# Designing a minibinder against a DUF47 family protein

The target is a DUF47 family protein from Candidatus Nanopusillus sp., and the sequence used may be just one domain of it.

Target sequence: MGIMPDIFRIFRGGGKSFEEIKNTTKSSQSVENVILQRINNKIREFEEHIAKIEKLNIKEEMLSNNNLTEEQIKELSEVVSSLNLLLDIFLDIKNYIVEYVKEIQNNPYIPPTQRAEIINTLKTNLYNVKKKIEKTFIEVEFFVEKLNFM

Its site is a largely helical surface, with hydrophobic side chains flanked by lysines and glutamates. The binder, 94 residues long, began with its second and third helices against this surface.

Starting binder: SQEEVRKELKKAIQEEIEALLEAFPVSTPEQKKDLLKDILKLRRQYRKALLASNDDEDEDDEEFIEKEFDEEIIEQLKELIELLEEIIKEAEEQ

Co-folded model of the target and the binder:
Amino acid sequence: MGIMPDIFRIFRGGGKSFEEIKNTTKSSQSVENVILQRINNKIREFEEHIAKIEKLNIKEEMLSNNNLTEEQIKELSEVVSSLNLLLDIFLDIKNYIVEYVKEIQNNPYIPPTQRAEIINTLKTNLYNVKKKIEKTFIEVEFFVEKLNFM
Amino acid sequence: SQEEVRKELKKAIQEEIEALLEAFPVSTPEQKKDLLKDILKLRRQYRKALLASNDDEDEDDEEFIEKEFDEEIIEQLKELIELLEEIIKEAEEQ
Repeated sequence: MGIMPDIFRIFRGGGKSFEEIKNTTKSSQSVENVILQRINNKIREFEEHIAKIEKLNIKEEMLSNNNLTEEQIKELSEVVSSLNLLLDIFLDIKNYIVEYVKEIQNNPYIPPTQRAEIINTLKTNLYNVKKKIEKTFIEVEFFVEKLNFM
Repeated sequence: SQEEVRKELKKAIQEEIEALLEAFPVSTPEQKKDLLKDILKLRRQYRKALLASNDDEDEDDEEFIEKEFDEEIIEQLKELIELLEEIIKEAEEQ
């Protein structure tokens, strides 16, 4: 019973009350739960930056000349900043998941079937993070292709 | 094998993207417009080649998590950042 609720909360960004995490972890697995909390925090941060990029409103009707406007340059600069942060956050999420997997694989108190379910959930959620990054590529590239670059 | 052909296709697409990115800063504005479209088209082709390779290959859990796919996402992010920085640089020089 113990780990599965916390894992499902990693990827909704919503299982985030510190007390819920503490209550599920007090019995035996505090190191794993600290790493899990780091994963949850990084996924929340990742989703905030994805949402920021998705909210960039490309005003194609403002493309009235051959050069980018100061507002478009500012928007592109903000996209660059967000993409750099996404790169760092993605690496953090991956590294924390690798660390967490090692911890649960070395925990003799986790049944093998429960361990397999946890790992499969983590793989699914890592895949979903990759899909969100790929969607972001498509959105940014669509914006860039629409700019009246010259 | 199919895997070797797919891997060579991905490598060929990536090498072409890199060549176009190297040409971008020194190209004329009209050439940059065409290079931009070609780079974005190649990036879309590269992503489609990646999706074709995800067709139910059996990987153990540790291999999946440590797979080179993470390196491919990182590479694609860095390339997009580089392209955007060149576009910003060109716009600021106008």

All structures and binding effects described here are computed predictions, not measurements. Each round mutated the running best, initially the starting binder, and was compared with it. Mutations always refer to binder residues.

Round 1. Lys32Arg + Gln94Met changed a second-helix lysine with no stable target contact and the terminal glutamine, which lay against target Asn67. Predicted affinity fell sharply, and the pair was discarded. Both new residues only grazed the target, while binder Arg43 lost its salt bridge to target Glu141. That loss may have mattered, but such peripheral changes do not readily explain so large a drop.

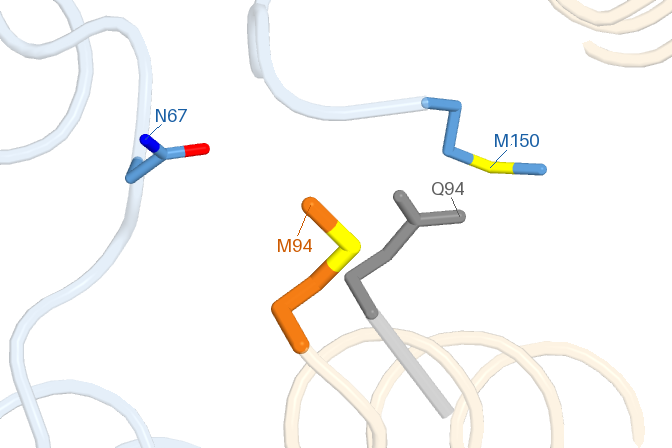
Gln94Met near target Asn67 and Met150, with the old side chain gray, the new one orange and target residues blue. Dashes in these pictures mark polar contacts in a single prediction; only those that persist from model to model count as bonds in the text.

Round 2. Leu40Met + Ile73Leu + Ile87Gln replaced three hydrophobic residues: Leu40 touched target Glu141 and Glu145, Ile73 target Phe90 and Ile133, and Ile87 target Phe149. The combination was computed to be strongly unfavorable. Met40 kept only target Glu141, Leu73 moved to target Lys130, and Gln87 traded the aromatic contact for target Leu147 and a hydrogen bond to target Asn148. The new bond probably could not repay the lost hydrophobic packing.

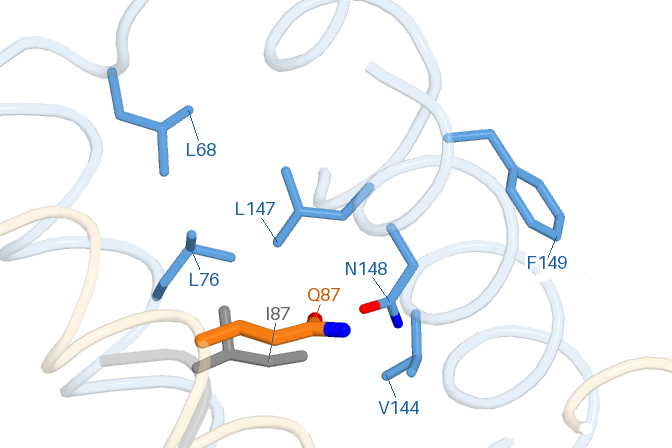
Ile87Gln among target residues including Leu147, Asn148 and Phe149.

Round 3. Pro29Val + Leu84Trp + Glu90Trp altered a proline grazing target Met150, a leucine against target Val80 and Val140, and a glutamate against target Phe149 and Met150. The variant was inferior by the score. Trp84 reached further, adding target Ile58, Val79, Phe143 and Val144, but binder Leu36 and Ala91 each lost packing. The bulky rings may have disturbed their neighbors, so added contact need not mean a better fit.

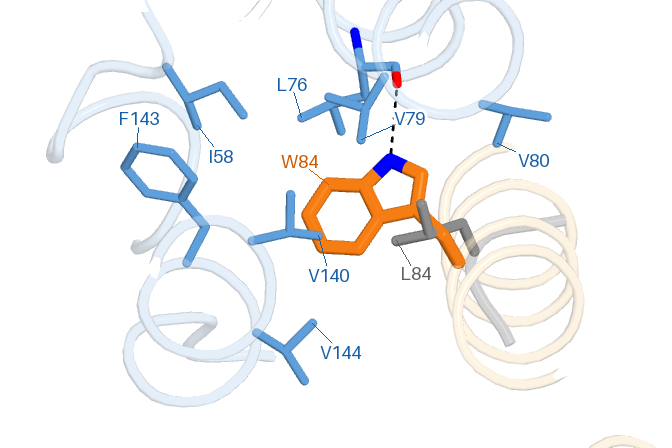
Leu84Trp with target residues including Val80, Val140 and Phe143.

Round 4. Phe24Tyr + Leu36Thr + Leu80Arg put polar groups where the binder had met target Phe149, target Val144, and the target patch of Leu83, Phe137 and Val140, respectively. A steep fall in predicted affinity followed. The binder shifted, Tyr24 and Thr36 largely disengaged, and Arg80 formed a salt bridge with target Glu141 instead of covering the patch. Charge pairing was apparently a poor substitute for burying nonpolar surface.

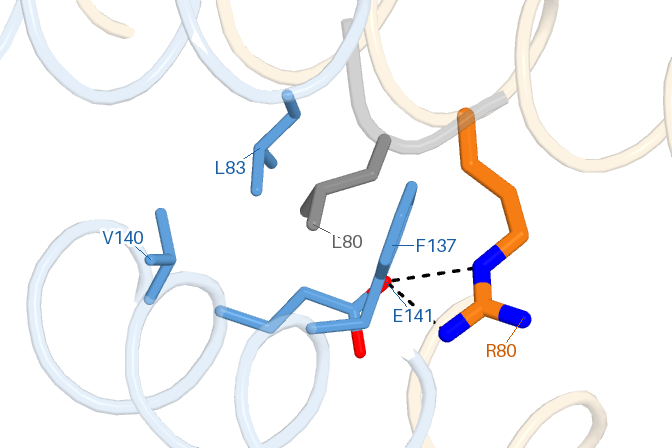
Leu80Arg with target Leu83, Phe137, Val140 and Glu141.

Round 5. Leu36Ala + Gln76Arg + Ile81Ala changed the residues resting on target Val144, on target Phe137, and on target Leu83 and Asn84, respectively. This design was far inferior by the score. No reliable binding arrangement emerged, so its contacts could not be read. Trimming two hydrophobic side chains to alanine plausibly removed support from both helices.

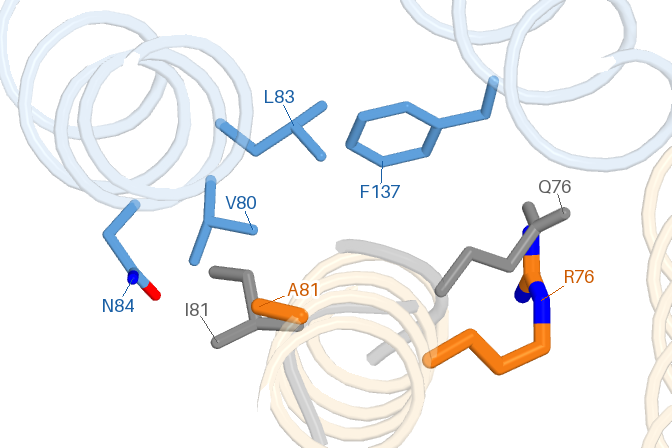
Ile81Ala + Gln76Arg with target Val80, Leu83, Asn84 and Phe137.

Round 6. Ile65Gly + Ile73Ala + Ile81Leu replaced third-helix isoleucines that touched target Lys123, target Phe90 and Ile133, and target Leu83 and Asn84, respectively. Predicted affinity dropped heavily, leaving the starting binder as the running best. Leu81 kept the old partners and added target Phe137, but Gly65 and Ala73 held no stable contact, and the binder moved. The shortened side chains were the likelier cause, and glycine also tends to weaken helices.

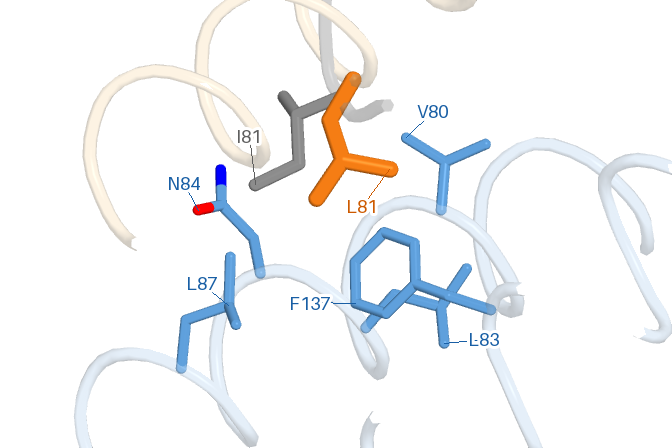
Ile81Leu with target residues including Leu83, Asn84 and Phe137.

Round 7. Ser53Ala + Phe64Trp + Phe69Val changed Phe64, which lay on target Lys123, and two residues without lasting target contacts. The score was essentially unchanged, and the variant was not adopted. Trp64 stayed on target Lys123 and Val69 reached target Phe90, Lys94 and Leu126, while binder Ile73, Gln76 and Leu80 each lost some packing. Gains and losses may have cancelled.

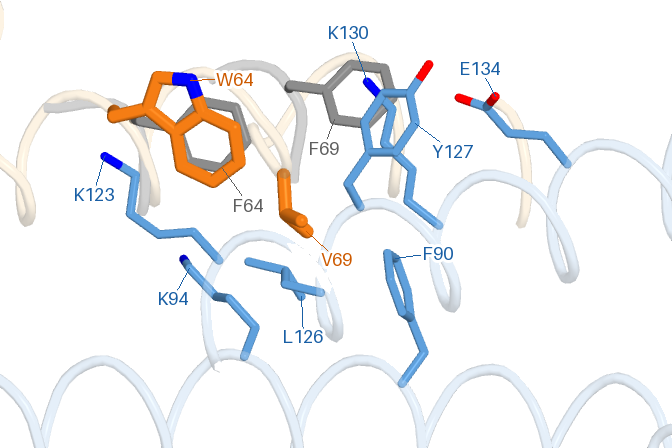
Phe69Val + Phe64Trp with target residues including Phe90, Lys94, Lys123 and Leu126.

Round 8. Leu51Glu + Phe64Trp + Asp70Tyr changed a leucine with no stable target partner, the phenylalanine on target Lys123, and an aspartate salt-bridged to target Lys94. The set was computed to be favorable and became the running best. Tyr70 spread over target Phe90, Ile93, Lys94 and Ile97, Trp64 added target Leu126 and Tyr127, and Glu51 made no steady contact. Large rings probably covered this nonpolar stretch better, and an exposed salt bridge can be cheap to give up. Since Phe64Trp had also appeared in the neutral round 7, it could not simply take the credit.

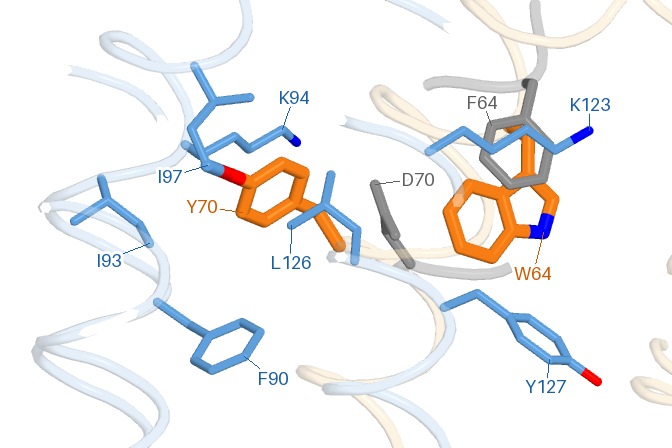
Asp70Tyr + Phe64Trp with target residues including Phe90, Ile97, Leu126 and Tyr127.

Round 9. Asn54His + Glu57Ala + Asp58Met + Ile74Lys altered an asparagine grazing target Tyr127 and Lys130, two loop acids without steady contacts, and an isoleucine on target Leu87, Phe90 and Leu91. Predicted affinity rose, and all four mutations were carried forward. His54 settled against target Tyr127, Lys74 kept only target Leu87, and the loop residues remained free. Binder Ile65 also gained target Ile97. The histidine ring may have helped, and neighboring binder Tyr70 may have made the isoleucine dispensable.

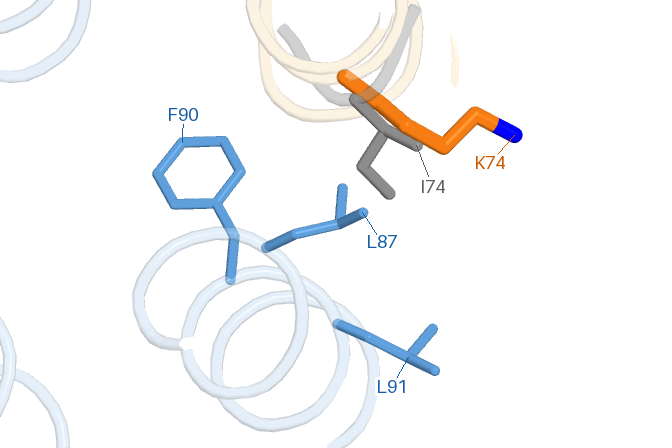
Ile74Lys with target Leu87, Phe90 and Leu91.

Round 10. Asp61Glu + Glu68Asp + Phe69Ser + Leu84Val changed four interface residues. Asp61 and Glu68 formed salt bridges with target Lys123 and Lys130, respectively, Phe69 now lay on target Phe90, Ile93 and Leu126, and Leu84 touched target Val80 and Val140. The result was inferior by the score. Both bridges disappeared, Ser69 met only target Lys130, and Val84 lost target Val140. Side-chain length seemed to matter even where charge or hydrophobicity was preserved.

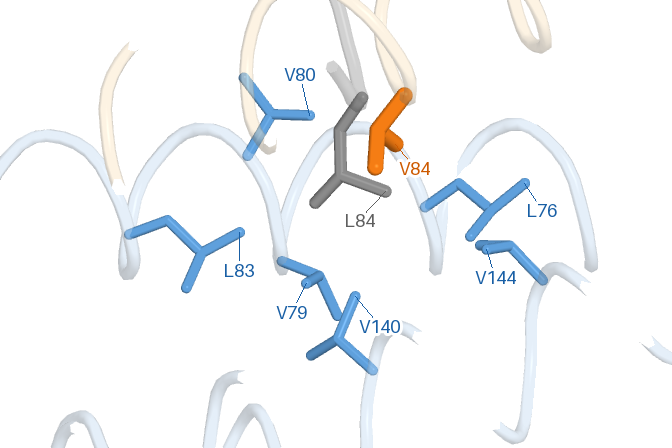
Leu84Val with target residues including Val80 and Val140.

Round 11. His54Glu + Trp64Phe + Leu77Gly replaced the histidine on target Tyr127, the tryptophan on target Lys123 and Leu126, and a leucine nestled among target Leu83, Leu86, Leu87 and Phe137. The change was computed to be unfavorable. Glu54 gained a hydrogen bond to target Tyr127 and a salt bridge to target Lys130, but Phe64 lost target Leu126 and Gly77 scarcely reached the target. The gap left in the hydrophobic center probably outweighed the polar gains.

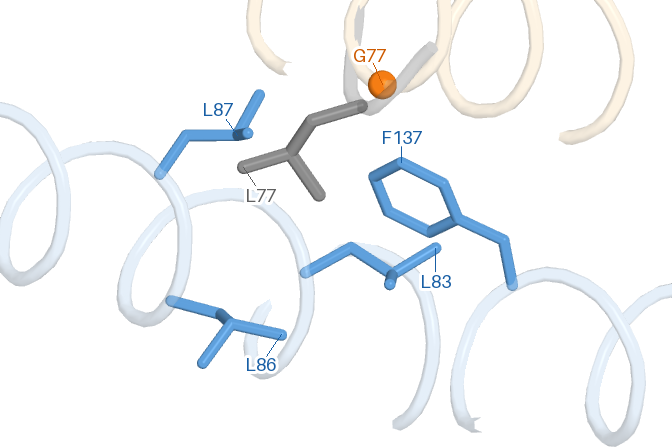
Leu77Gly with target Leu83, Leu86, Leu87 and Phe137.

Round 12. Arg47Tyr + Gln76Lys + Leu84Arg changed an arginine salt-bridged to target Glu141, a glutamine that touched target Phe137 and hydrogen-bonded to target Glu134, and the leucine on target Val80 and Val140. Predicted affinity fell a long way. Tyr47 disengaged, Lys76 paired with target Glu141, and binder Leu36 and Leu40 lost packing. Arg84 hydrogen-bonded to the backbone of target Val140, but its charge likely suited those nonpolar surroundings poorly.

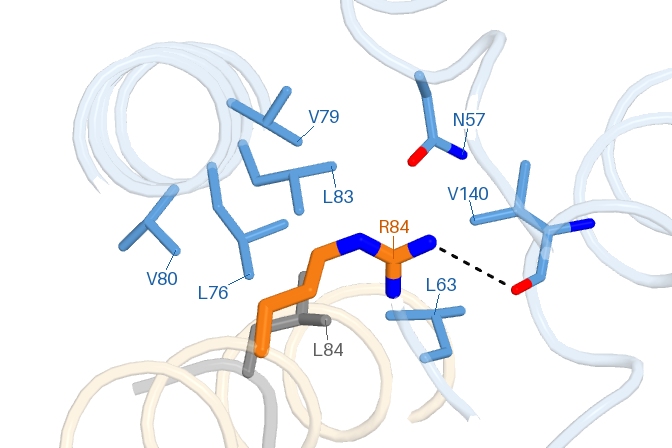
Leu84Arg with target residues including Leu76, Val80 and Val140.

Round 13. Lys37Arg + Leu50Met + Glu62Arg + Lys74Gly altered a lysine without steady contacts, a leucine grazing target Lys130 and Glu134, a glutamate on target Val98 and Lys102, and the lysine on target Leu87. By the score, the variant was markedly inferior. Arg62 touched target Val98 and Val101, which binder Ile65 lost, and Gly74 only brushed target Leu87. A positive charge near target Lys102 and a mid-helix glycine were both plausible liabilities.

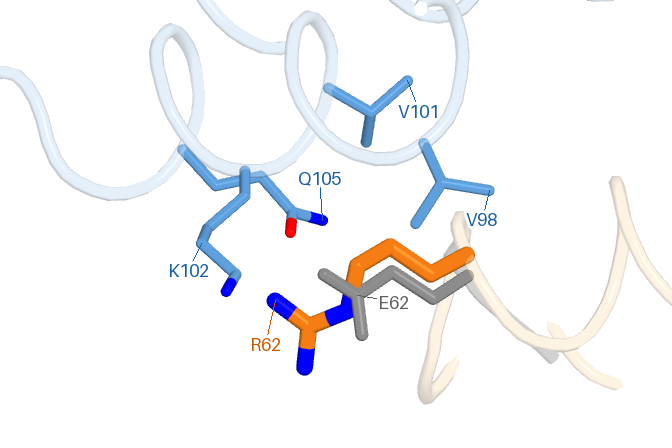
Glu62Arg with target Val98, Val101, Lys102 and Gln105.

Round 14. Ser27Met + Arg44Lys + His54Asp + Tyr70Met replaced a loop serine with no stable contact, an arginine paired with target Glu145, the histidine on target Tyr127, and the tyrosine on target Phe90, Leu91 and Lys94. These mutations were computed to be highly unfavorable, and the binder could not be placed with confidence. Removing two rings that had arrived in earlier improvements may have contributed, though no contacts were available to check this.

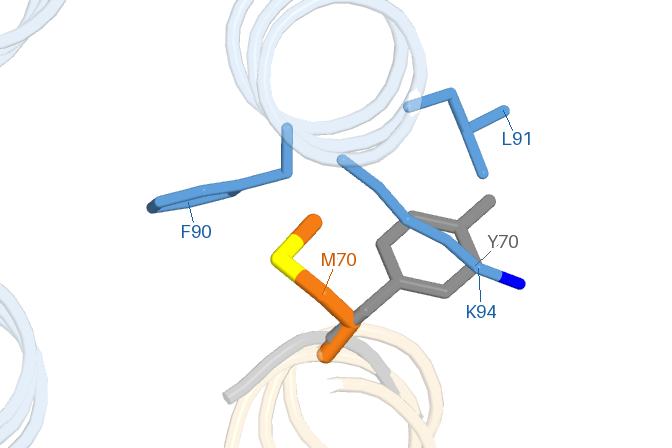
Tyr70Met with target Phe90, Leu91 and Lys94.

Round 15. Leu9Glu + Glu93Ala changed a residue in the first helix and one at the end of the third, neither in steady contact with the target. Predicted affinity rose, making this the running best. The new residues also stayed off the target, although binder Phe69 gained target Val129 and binder Glu92 gained target Ile73. Any benefit was presumably indirect, and the contacts did not establish its cause.

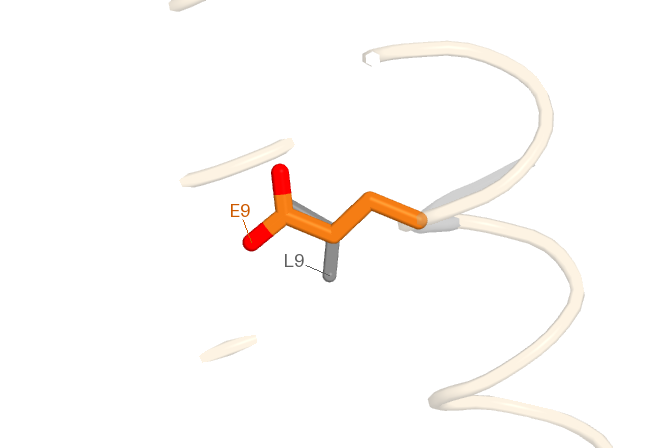
Leu9Glu, with no target residue close enough to be drawn.

Round 16. Trp64Phe + Ile65Leu + Phe69Ile + Gln76Tyr changed four third-helix residues. Trp64 lay on target Lys123 and Leu126, Ile65 on target Ile97 and Val101, Phe69 on a target patch including Phe90, Ile93 and Val129, and Gln76 on target Glu134 and Phe137. The design was inferior by the score and was dropped. Phe64 retained the old partners and added target Ile119, but Leu65 and Tyr76 only skimmed the target, and Ile69 lost contact. Shape probably mattered here as well as hydrophobicity.

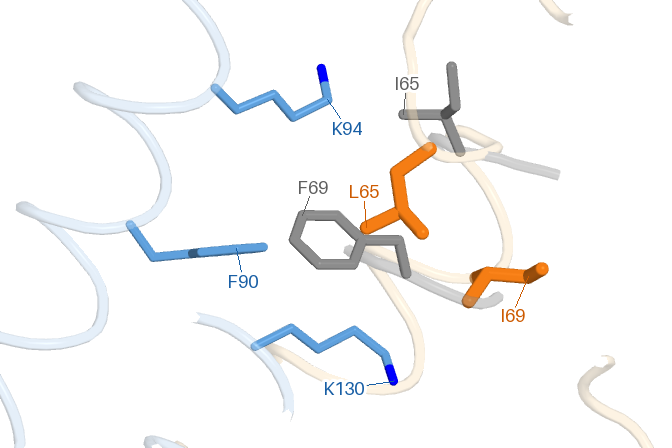
Phe69Ile + Ile65Leu near target Phe90, Lys94 and Lys130, with the old binder laid onto the new pose.

The overall best came from round 15 and carried Leu9Glu + Leu51Glu + Asn54His + Glu57Ala + Asp58Met + Phe64Trp + Asp70Tyr + Ile74Lys + Glu93Ala. It was far superior to the start by the score, with a confidently predicted interface.

Final binder: SQEEVRKEEKKAIQEEIEALLEAFPVSTPEQKKDLLKDILKLRRQYRKALEASHDDAMEDDEEWIEKEFYEEIKEQLKELIELLEEIIKEAEAQ

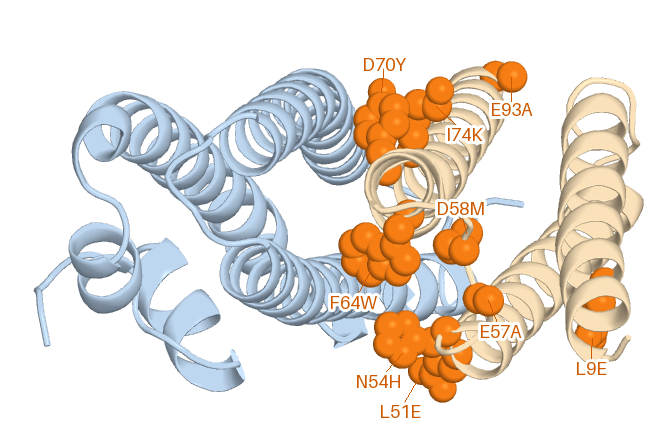
The final complex, with the target pale blue, the binder pale orange and side chains that differ from the start as orange spheres.

Because mutations always came in groups, preferences at single positions remain inferences. The predictions favor an aliphatic core on the binder's third helix, with Ile73, Leu77, Leu80, Ile81 and Leu84 covering the target surface around Val80, Leu83, Leu87, Phe90 and Phe137. Beside it, they favor rings at binder positions 64, 69 and 70, together with Ile65, over the target stretch around Phe90, Ile97 and Leu126, and binder His54 against target Tyr127. At the other end, binder Leu36 and Ile87 supply nonpolar cover for target Val144 and Phe149.

Around the rim, the predictions favor complementary charges: binder Arg43, Arg44 and Arg47 facing target Glu141 and Glu145, and binder Asp61, Glu66 and Glu68 facing target Lys123, Lys94 and Lys130, respectively. They argue against glycine in the third helix, shrinking core side chains to alanine, arginine at binder position 80 or 84, and a larger or smaller replacement for binder Leu84. Above all, they disfavor giving up hydrophobic packing for a new polar contact.